Researcher: The target is SsrA-binding protein, with this sequence: MAELKNRSAYFEYAIEDKYIAGMVLLGTEIKSIRANKVSFNDSFCYFSKGELYVKSLHIAEYSHGTSSNHDPLRERKLLLTKRELRKLENKMKERGYTIVPLRMFITDKSLAKLEIGIGKGKKLHDKRDSIKEREADRELRRQFK

The starting minibinder is: QEEEEEGLSKEELKKLYKKKMEKFKKAYEEYRNFDEDDEEDEEKLLEKLQKYDEALAEFQEFDVSFPEYFLEELQ

Co-folded model of the target and the binder:
């Protein structure tokens, strides 16, 4: 089962809750996902008229496709229950929350699912602490070797 | 039977596409509208999820064969 992770999301955000959403995808998109041709760079989710969409999720055109290929940056509707959508929409009314994709995977039935998370952007101090921890680990390794 | 790829007119293919799409939309609406406040129905929510997944897989398999019709319905 192919799985693609948005590693930068956990660096940028303190994720509070996660949801698994379905998507309606074109066949050429599914083929490109299986070839690992997906980028999460700058991707996020937003509400429009009570529905949730993922924006800037790049799925490359399929190189061996027919003349009918997809728009790599088309926005994709996320399939969730109304209860899940209400919960997310209400949380988004609070300041500082963002909904971001965390990972994508394909099921045995060739369906793409997108795990999304809602959270707040990390403060500068939180990011500096993470960098300091990595730098300290590197210095320790240097000292012992 | 895999008669869908041959012997069907363009109009018949479009009707079949719409039938599969409506089946998916109906199953998804049932899943989407499920009220989770009744915890006794957690197994029924899973059944509705599986039903919409099956309908979506069937619809997406058809779309892989005939992608031009898929784009018309998403606009």
């Amino acid at each position: 089962m192919a799985e693609l992770k948005n590693r930068s999301a956990y660096f940028e955000y303190a994720i509070e809750d996660k949801y698994i959403a379905g998507m309606v995808l074109l066949g050429t998109e599914i083929k490109s996902i299986r070839a690992n041709k997906v980028s999460f760079n700058d991707s996020f989710c937003y509400f429009s008229k009570g529905e949730l969409y993922v924006k800037s999720l790049h799925i490359a055109e399929y190189s061996h496709g027919t003349s009918s290929n997809h728009d790599p940056l088309r926005e994709r509707k996320l399939l969730l229950t109304k209860r899940e959508l209400r919960k997310l929409e209400n949380k988004m009314k609070e300041r500082g929350y963002t909904i971001v994709p965390l990972r994508m995977f394909i099921t045995d039935k060739s369906l793409a699912k997108l795990e999304i998370g809602i959270g707040k952007g990390k403060k500068l101090h939180d990011k500096r602490d993470s960098i300091k921890e990595r730098e300290a680990d590197r210095e320790l390794r240097r000292q012992f070797k | 039977q895999e008669e869908e790829e041959e012997g069907l007119s363009k109009e018949e293919l479009k009707k079949l596409y719409k039938k599969k799409m409506e089946k998916f939309k109906k199953a998804y609406e049932e899943y989407r509208n499920f009220d989770e406040d009744d915890e006794e129905d957690e197994e029924k929510l899973l059944e509705k999820l599986q039903k919409y997944d099956e309908a979506l897989a069937e619809f997406q398999e058809f779309d892989v064969s005939f992608p031009e019709y898929f784009l018309e319905e998403l606009q």

Modeller: All structures and binding effects here are predictions from computer-generated interfaces, and none has been measured.

Researcher: The first design is F59L, in the binder's third helix, where Phe59 only grazes the target's Val24. What happens?

Modeller: It is predicted to strengthen binding and becomes the template, the design to beat. Leu59 has no steady target contact. Binder Arg32 no longer sits near the like-charged target Lys82, which may help, but the contacts offer no direct explanation.

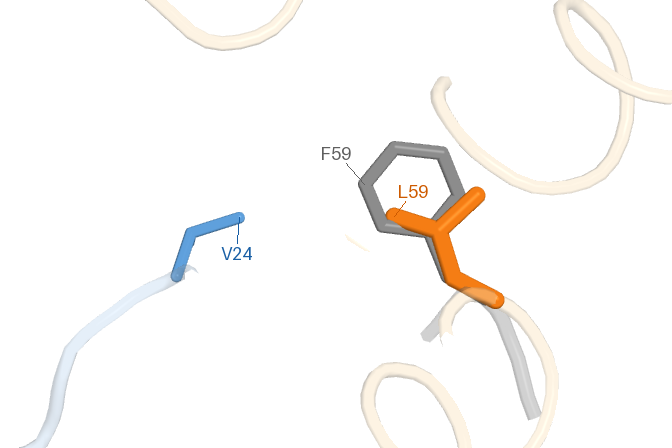
F59L near target Val24, with the old side chain gray, the new one orange and target residues blue. The close-ups each come from a single predicted structure, whose polar contacts are dashed; the text goes by what most predictions agree on, which may be fewer bonds.

Researcher: What about D35E/F70K? In this template, neither loop residue touches the target steadily.

Modeller: The pair is predicted to boost binding, so both carry forward. Glu35 forms a salt bridge with target Arg86, plausibly thanks to its longer reach, and Lys70 rests against target Leu26, while binder Leu74 leaves target Val24. Either substitution could account for the gain.

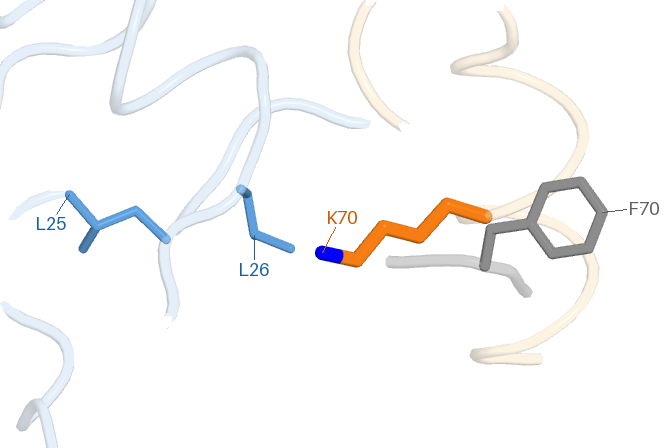
F70K beside target Leu25 and Leu26.

Researcher: E36P/E73V/L74N also alters the binder's loops. Neither glutamate has a steady partner, and Leu74 just brushes target Leu26.

Modeller: This is predicted to be helpful, and it becomes the template. Pro36 packs against target Arg83, and Val73 against target Val24, Leu26 and Arg74. Asn74 hydrogen-bonds to the target backbone at Glu75 and Lys77, and binder Leu71 and Gln75 gain contacts too. The tail seems better matched, with a nonpolar group on nonpolar surface and an amide beside exposed backbone, though no substitution is isolated.

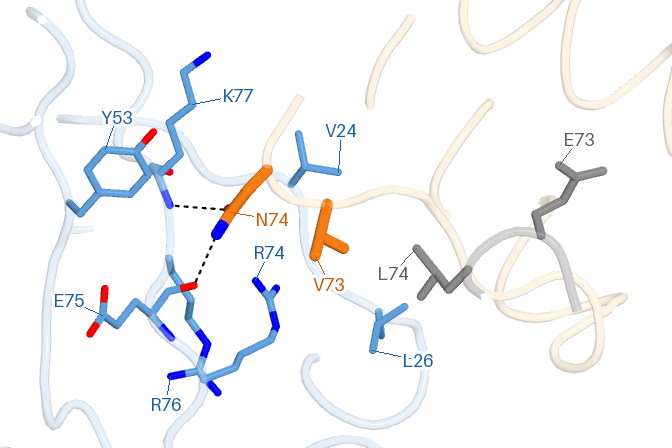
L74N and E73V among target Val24, Leu26, Arg74, Glu75 and Lys77.

Researcher: How does E35R fare? Binder Glu35 pairs with target Arg86.

Modeller: Binding is predicted to weaken sharply, so Glu35 stays. Arg35 finds a different salt bridge, with target Glu51, while the binder's tail loses some of its hold on target Lys77. A positive charge probably suits this spot poorly, with target Arg83 and Arg86 nearby.

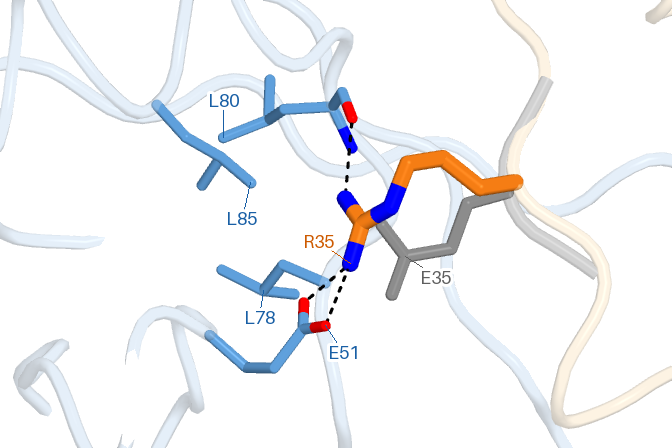
E35R with target Glu51, Leu80 and Leu85.

Researcher: Take L49K/E68D. Leu49, in the third helix, skims target Lys113, and the loop residue Glu68 skims target Ser68.

Modeller: It is predicted to be harmless but no improvement, and the template stands. Asp68 hydrogen-bonds to target Ser68, while binder Lys49 and Arg32 sit near like charges, target Lys113 and Lys77. These effects may cancel, or each may be too peripheral to matter.

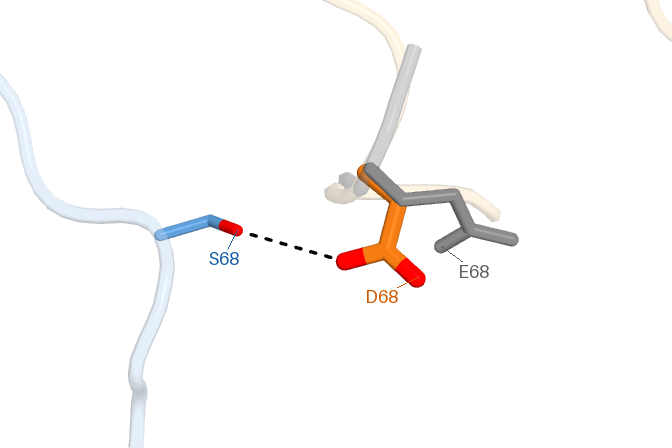
E68D next to target Ser68.

Researcher: And E68Q alone, at that same faint contact with target Ser68?

Modeller: Predicted binding is essentially unchanged, and Glu68 remains. Gln68 touches the serine just as lightly, suggesting that the charge here contributes little.

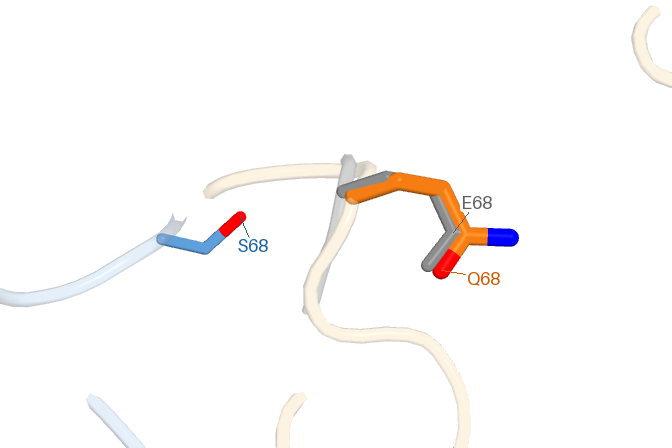
E68Q next to target Ser68.

Researcher: Consider F24L/E68Q/V73Q. Phe24, in the binder's second helix, lies against target Val24 and Leu79. Glu68 grazes target Ser68, and Val73 covers target Val24, Leu26 and Arg74.

Modeller: The combination is predicted to be very harmful and is dropped. No reliable pose emerges, so its contacts are unknown. Since E68Q alone was neutral, suspicion falls on shrinking Phe24 or making position 73 polar, both beside the target's hydrophobic patch.

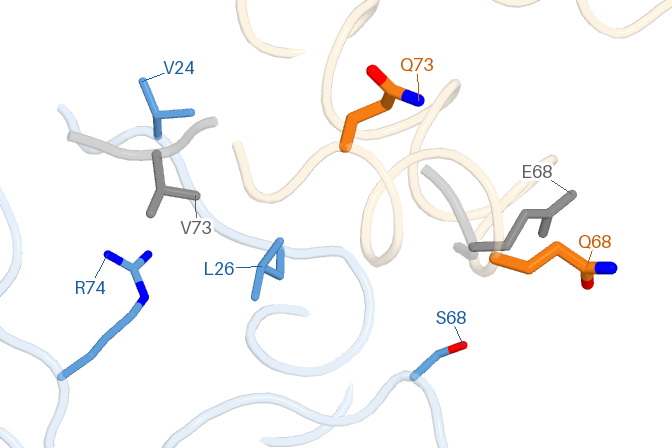
V73Q and E68Q overlaid near target Val24, Leu26, Ser68 and Arg74.

Researcher: What does Y28G/P36L/L56F do? Tyr28, in the second helix, packs against target Leu79 and hydrogen-bonds to the backbone of target Leu80. Pro36 meets target Arg83, and Leu56, in the third helix, touches target Val24 and Leu111.

Modeller: It is predicted to diminish binding greatly, again without a trustworthy pose, so the template holds. Glycine removes the tyrosine's ring and hydroxyl and tends to destabilize helices, while phenylalanine might crowd position 56. The blame cannot be divided.

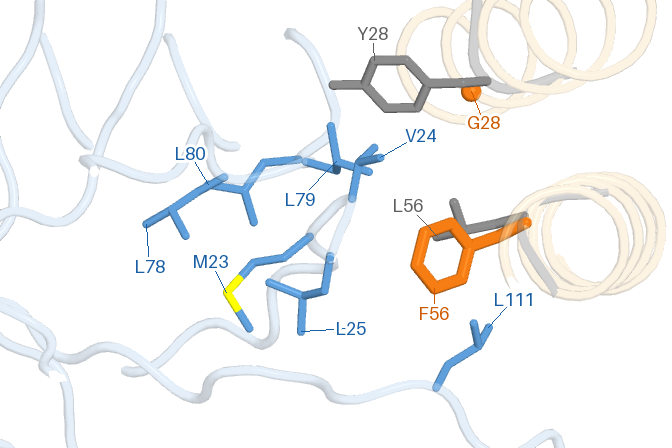
L56F and Y28G overlaid near target Val24, Leu79, Leu80 and Leu111.

Researcher: L49E puts an acid where binder Leu49 lightly touches target Lys113. What follows?

Modeller: The predicted effect on binding is negligible, and Leu49 is kept. Glu49 forms no salt bridge and only brushes the lysine. Since the design with Lys49 was also neutral, this position probably lies too far out for charge to count.

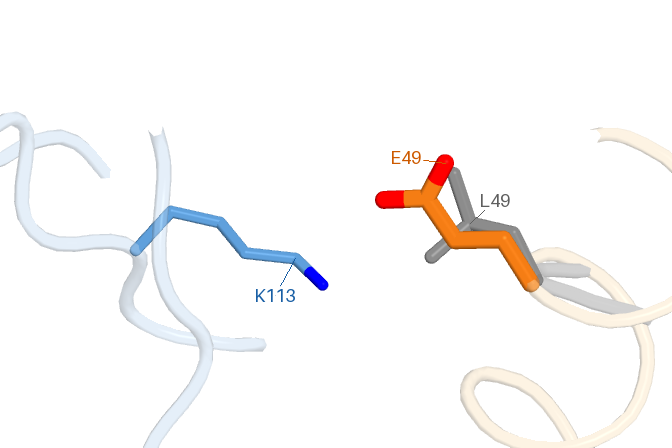
L49E near target Lys113.

Researcher: How about P36L/L56A? Pro36 sits against target Arg83, and Leu56 spans target Val24 and Leu111.

Modeller: That is predicted to weaken binding, and neither is adopted. Leu36 hardly reaches the arginine, and Ala56 keeps only target Leu111. Binder Phe24 and Tyr52 lose their packing around target Leu79, although binder Gln60, Glu61 and Val64 gain contacts. The smaller alanine may let the helices shift, but Leu36 could contribute too.

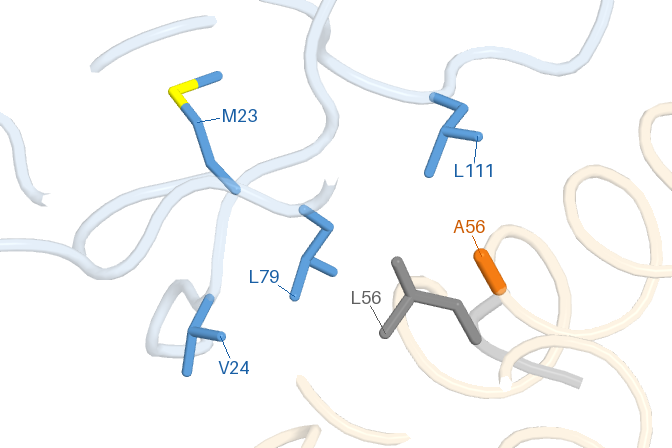
L56A among target Val24, Leu79 and Leu111.

Researcher: Next is L56M/Q60F/K70M. Leu56 has those same partners, and its helix neighbor Gln60 hydrogen-bonds to the backbone of target Ser110. Lys70 now lies against target Ser68 and bonds to the backbone of target Asn69.

Modeller: This design is predicted to weaken binding severely and is set aside. Phe60 packs against target Leu25, Ile30 and Leu111, but Met56 loses target Val24, and Met70 makes only glancing contacts. Binder Phe24, Leu71 and Val73 also lose packing. Perhaps the bulky ring displaces its neighbors, though its effect is not isolated.

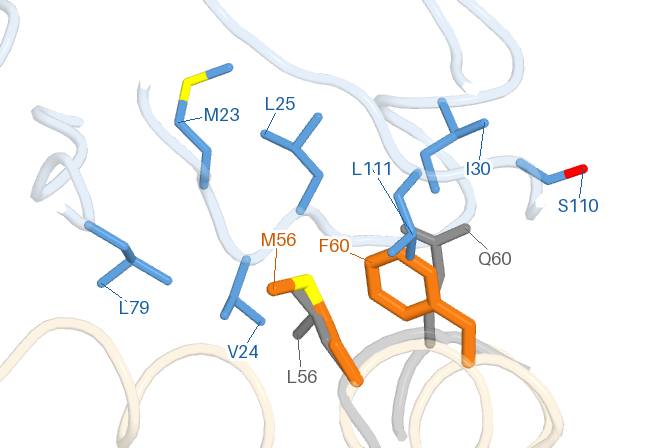
Q60F and L56M with target Val24, Leu25, Ile30, Ser110 and Leu111.

Researcher: What of Y31H/P36E? Tyr31, in the second helix, leans on target Thr81, and Pro36 on target Arg83.

Modeller: Together they are predicted to be harmful, leaving the template in place. Glu36 gains a salt bridge with target Arg83, but His31 nearly loses the threonine. Binder Tyr28 loses its hydrogen bond, and binder Phe24 leaves target Leu79. The added charge pair apparently cannot make up for a less well seated helix.

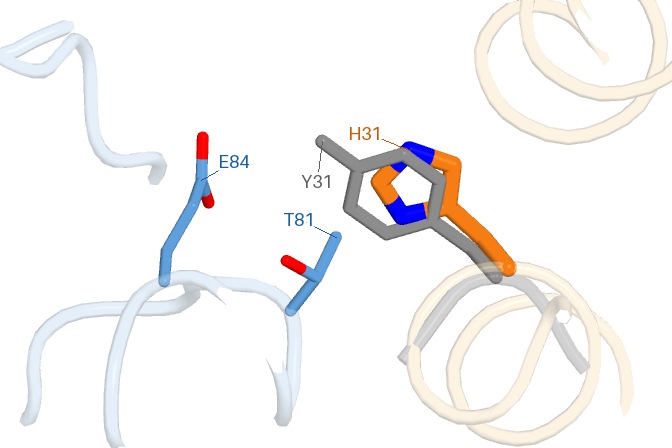
Y31H beside target Thr81 and Glu84.

Researcher: In R32G/L45F/N74F, Arg32, in the second helix, has a salt bridge to target Glu51, packs against target Thr81 and Lys82, and bonds backbone to backbone with that lysine. Leu45, in the third helix, grazes target Thr81, and Asn74 binds the target backbone at Glu75 and Lys77. What is the result?

Modeller: It is predicted to diminish binding drastically and is discarded. The binder adopts a different pose, with Gly32's backbone bonding to target Lys31 and Arg34, Phe45 against target Tyr62, and Phe74 barely reaching target Leu111. Removing polar anchors at separate sites may leave too little to fix the original orientation.

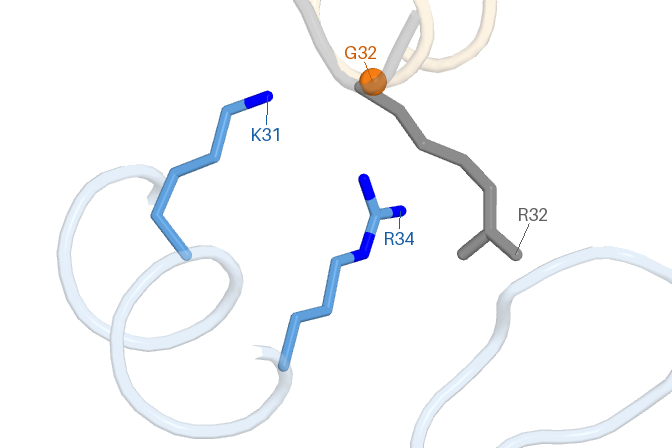
R32G with target Lys31 and Arg34.

Researcher: And E35D/K70F/V73L? Glu35 pairs with target Arg86, Lys70 contacts target Ser68 and Asn69, and Val73 covers target Val24, Leu26 and Arg74.

Modeller: This is predicted to be harmless, with no gain, so the template is unchanged. Asp35 pairs with target Arg83 instead. Phe70 spreads over target Val24, Leu25, Leu26 and Arg74, while Leu73 keeps only target Val24, and binder Asp63 and Leu71 lose contacts. It looks like an even trade, with an acid still facing an arginine and the patch still covered.

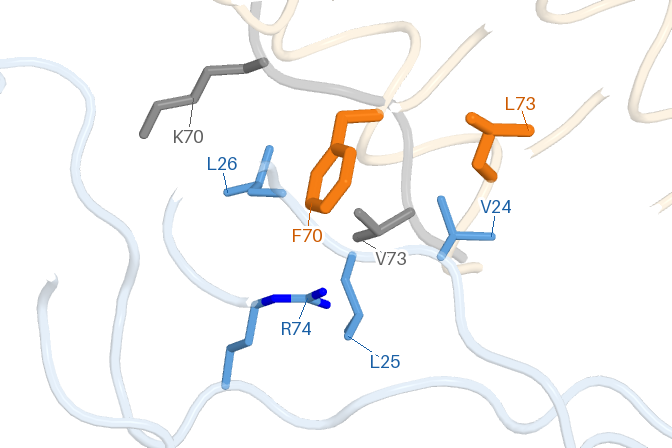
K70F and V73L over target Val24, Leu25, Leu26 and Arg74.

Researcher: Q60I replaces the binder glutamine that bonds to the backbone of target Ser110. How does it compare?

Modeller: Binding is predicted to stay about level, and Gln60 is retained. Ile60 only lightly touches target Leu25, Ile30 and Leu111, so the hydrogen bond appears dispensable.

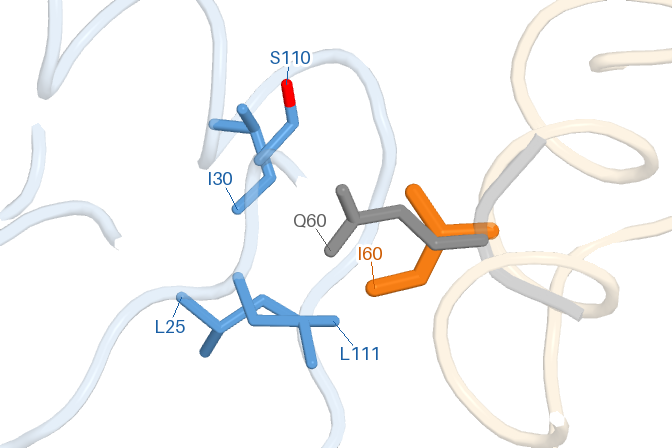
Q60I among target Leu25, Ile30, Ser110 and Leu111.

Researcher: Then there is N33S/E35R/Q60N. Asn33, in the second helix, packs against and hydrogen-bonds to target Lys82. Glu35 pairs with target Arg86, and Gln60 bonds to target Ser110.

Modeller: The set is predicted to be strongly harmful, with no dependable pose, and is not kept. E35R was very damaging alone and could be enough to explain this, so we learn little about the other substitutions.

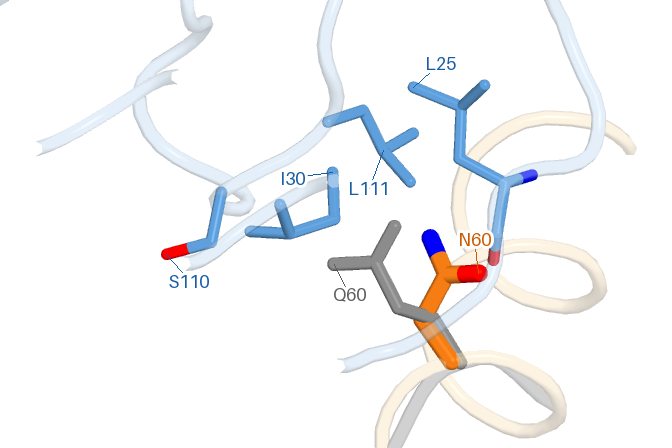
Q60N overlaid near target Leu25, Ile30, Ser110 and Leu111.

Researcher: What happens with R32H/V64S/V73Y? Arg32 engages target Glu51, Thr81 and Lys82. Val64, in the third helix, brushes target Gly27 and Lys31, and Val73 covers target Val24, Leu26 and Arg74.

Modeller: Binding is predicted to weaken greatly, so the template stays. His32 keeps target Lys82 and bonds to the backbone of target Leu80, but the salt bridge is gone. Ser64 makes a backbone hydrogen bond with target Lys31. Tyr73 settles on target Val24 and Leu25, while binder Asn74 loses its backbone bonds. The missing charge pair and the shifted tail are both plausible causes.

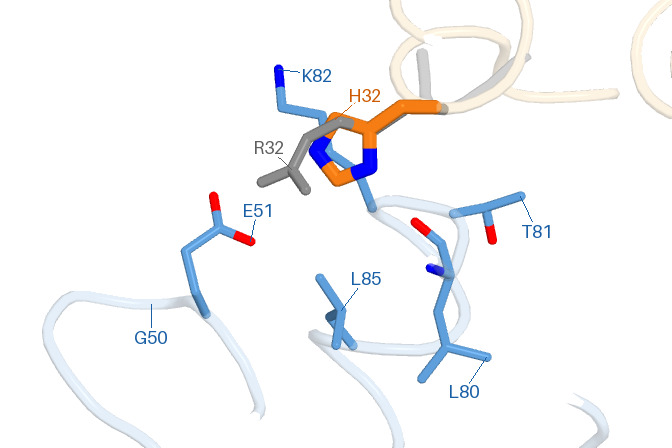
R32H with target Glu51, Leu80, Thr81 and Lys82.

Researcher: How does K10E/D63I/L71I do? Lys10 has no steady target contact. Asp63, in the third helix, lies against target Leu26 and bonds to the backbone of target Gly27, and the loop residue Leu71 touches target Val24.

Modeller: It is predicted to boost binding and becomes the template. Ile63 packs against target Leu26, Gly27 and Ile30, Ile71 keeps target Val24, and Glu10 has no steady partner. Binder Val64 settles against target Ile30 and Lys31, and binder Glu61 pairs with target Arg34, although binder Phe24 and Leu56 lose packing. Replacing a charge on nonpolar surface is a likely benefit, but D63I was not tested alone.

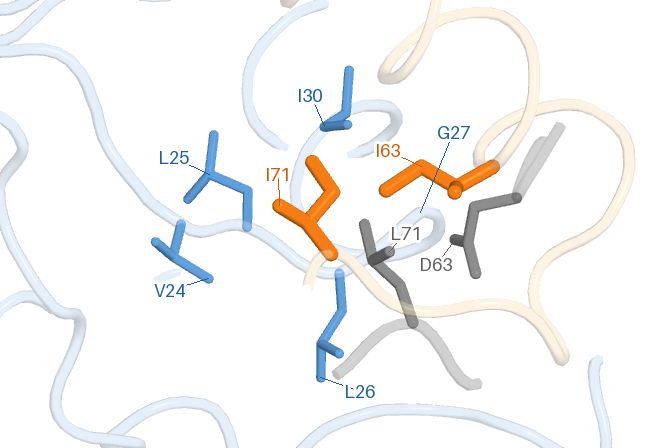
D63I and L71I along target Val24, Leu26, Gly27 and Ile30.

Researcher: Which design is best overall?

Modeller: That last one, which has a confidently modelled interface and is predicted to bind far more strongly than the start. It carries K10E/D35E/E36P/F59L/D63I/F70K/L71I/E73V/L74N, and its sequence is: QEEEEEGLSEEELKKLYKKKMEKFKKAYEEYRNFEPDDEEDEEKLLEKLQKYDEALAELQEFIVSFPEYKIEVNQ

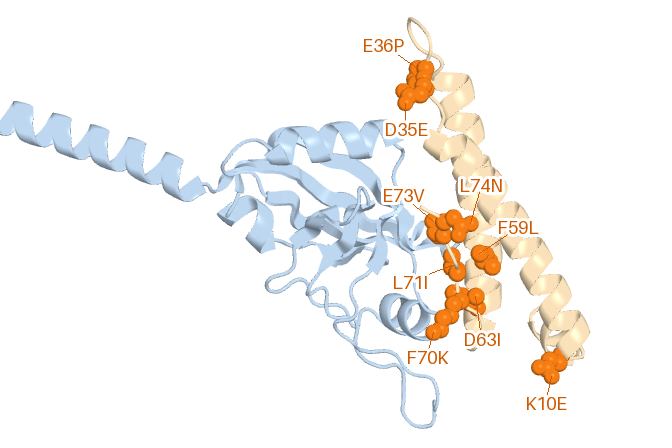
The final complex, with the target pale blue, the binder pale orange and side chains that differ from the start as orange spheres.

Researcher: So what does this target want from a binder?

Modeller: The predictions favor nonpolar cover for the target's Val24, Leu26, Ile30, Leu79 and Leu111. Medium-sized aliphatic side chains at binder positions 56, 63, 64, 71 and 73 supply much of it, with Tyr28 and Tyr52 on target Leu79 and Tyr31 on target Thr81.

Around that, they favor complementary charges: binder Arg32 for target Glu51, and acids at binder positions 35, 53 and 61 for target Arg86, Lys113 and Arg34. Binder Tyr28, Arg32 and Asn33 add hydrogen bonds at target Leu80 and Lys82. Binder positions 49 and 68 appear tolerant, and position 60 accepts glutamine or isoleucine.

The clearest thing to avoid is arginine at binder position 35. Designs replacing binder Tyr28, Tyr31, Arg32 or Leu56 also fare worse in the predictions, though always with other substitutions present. A new salt bridge or a larger hydrophobic group is not favored when the surrounding contacts come loose.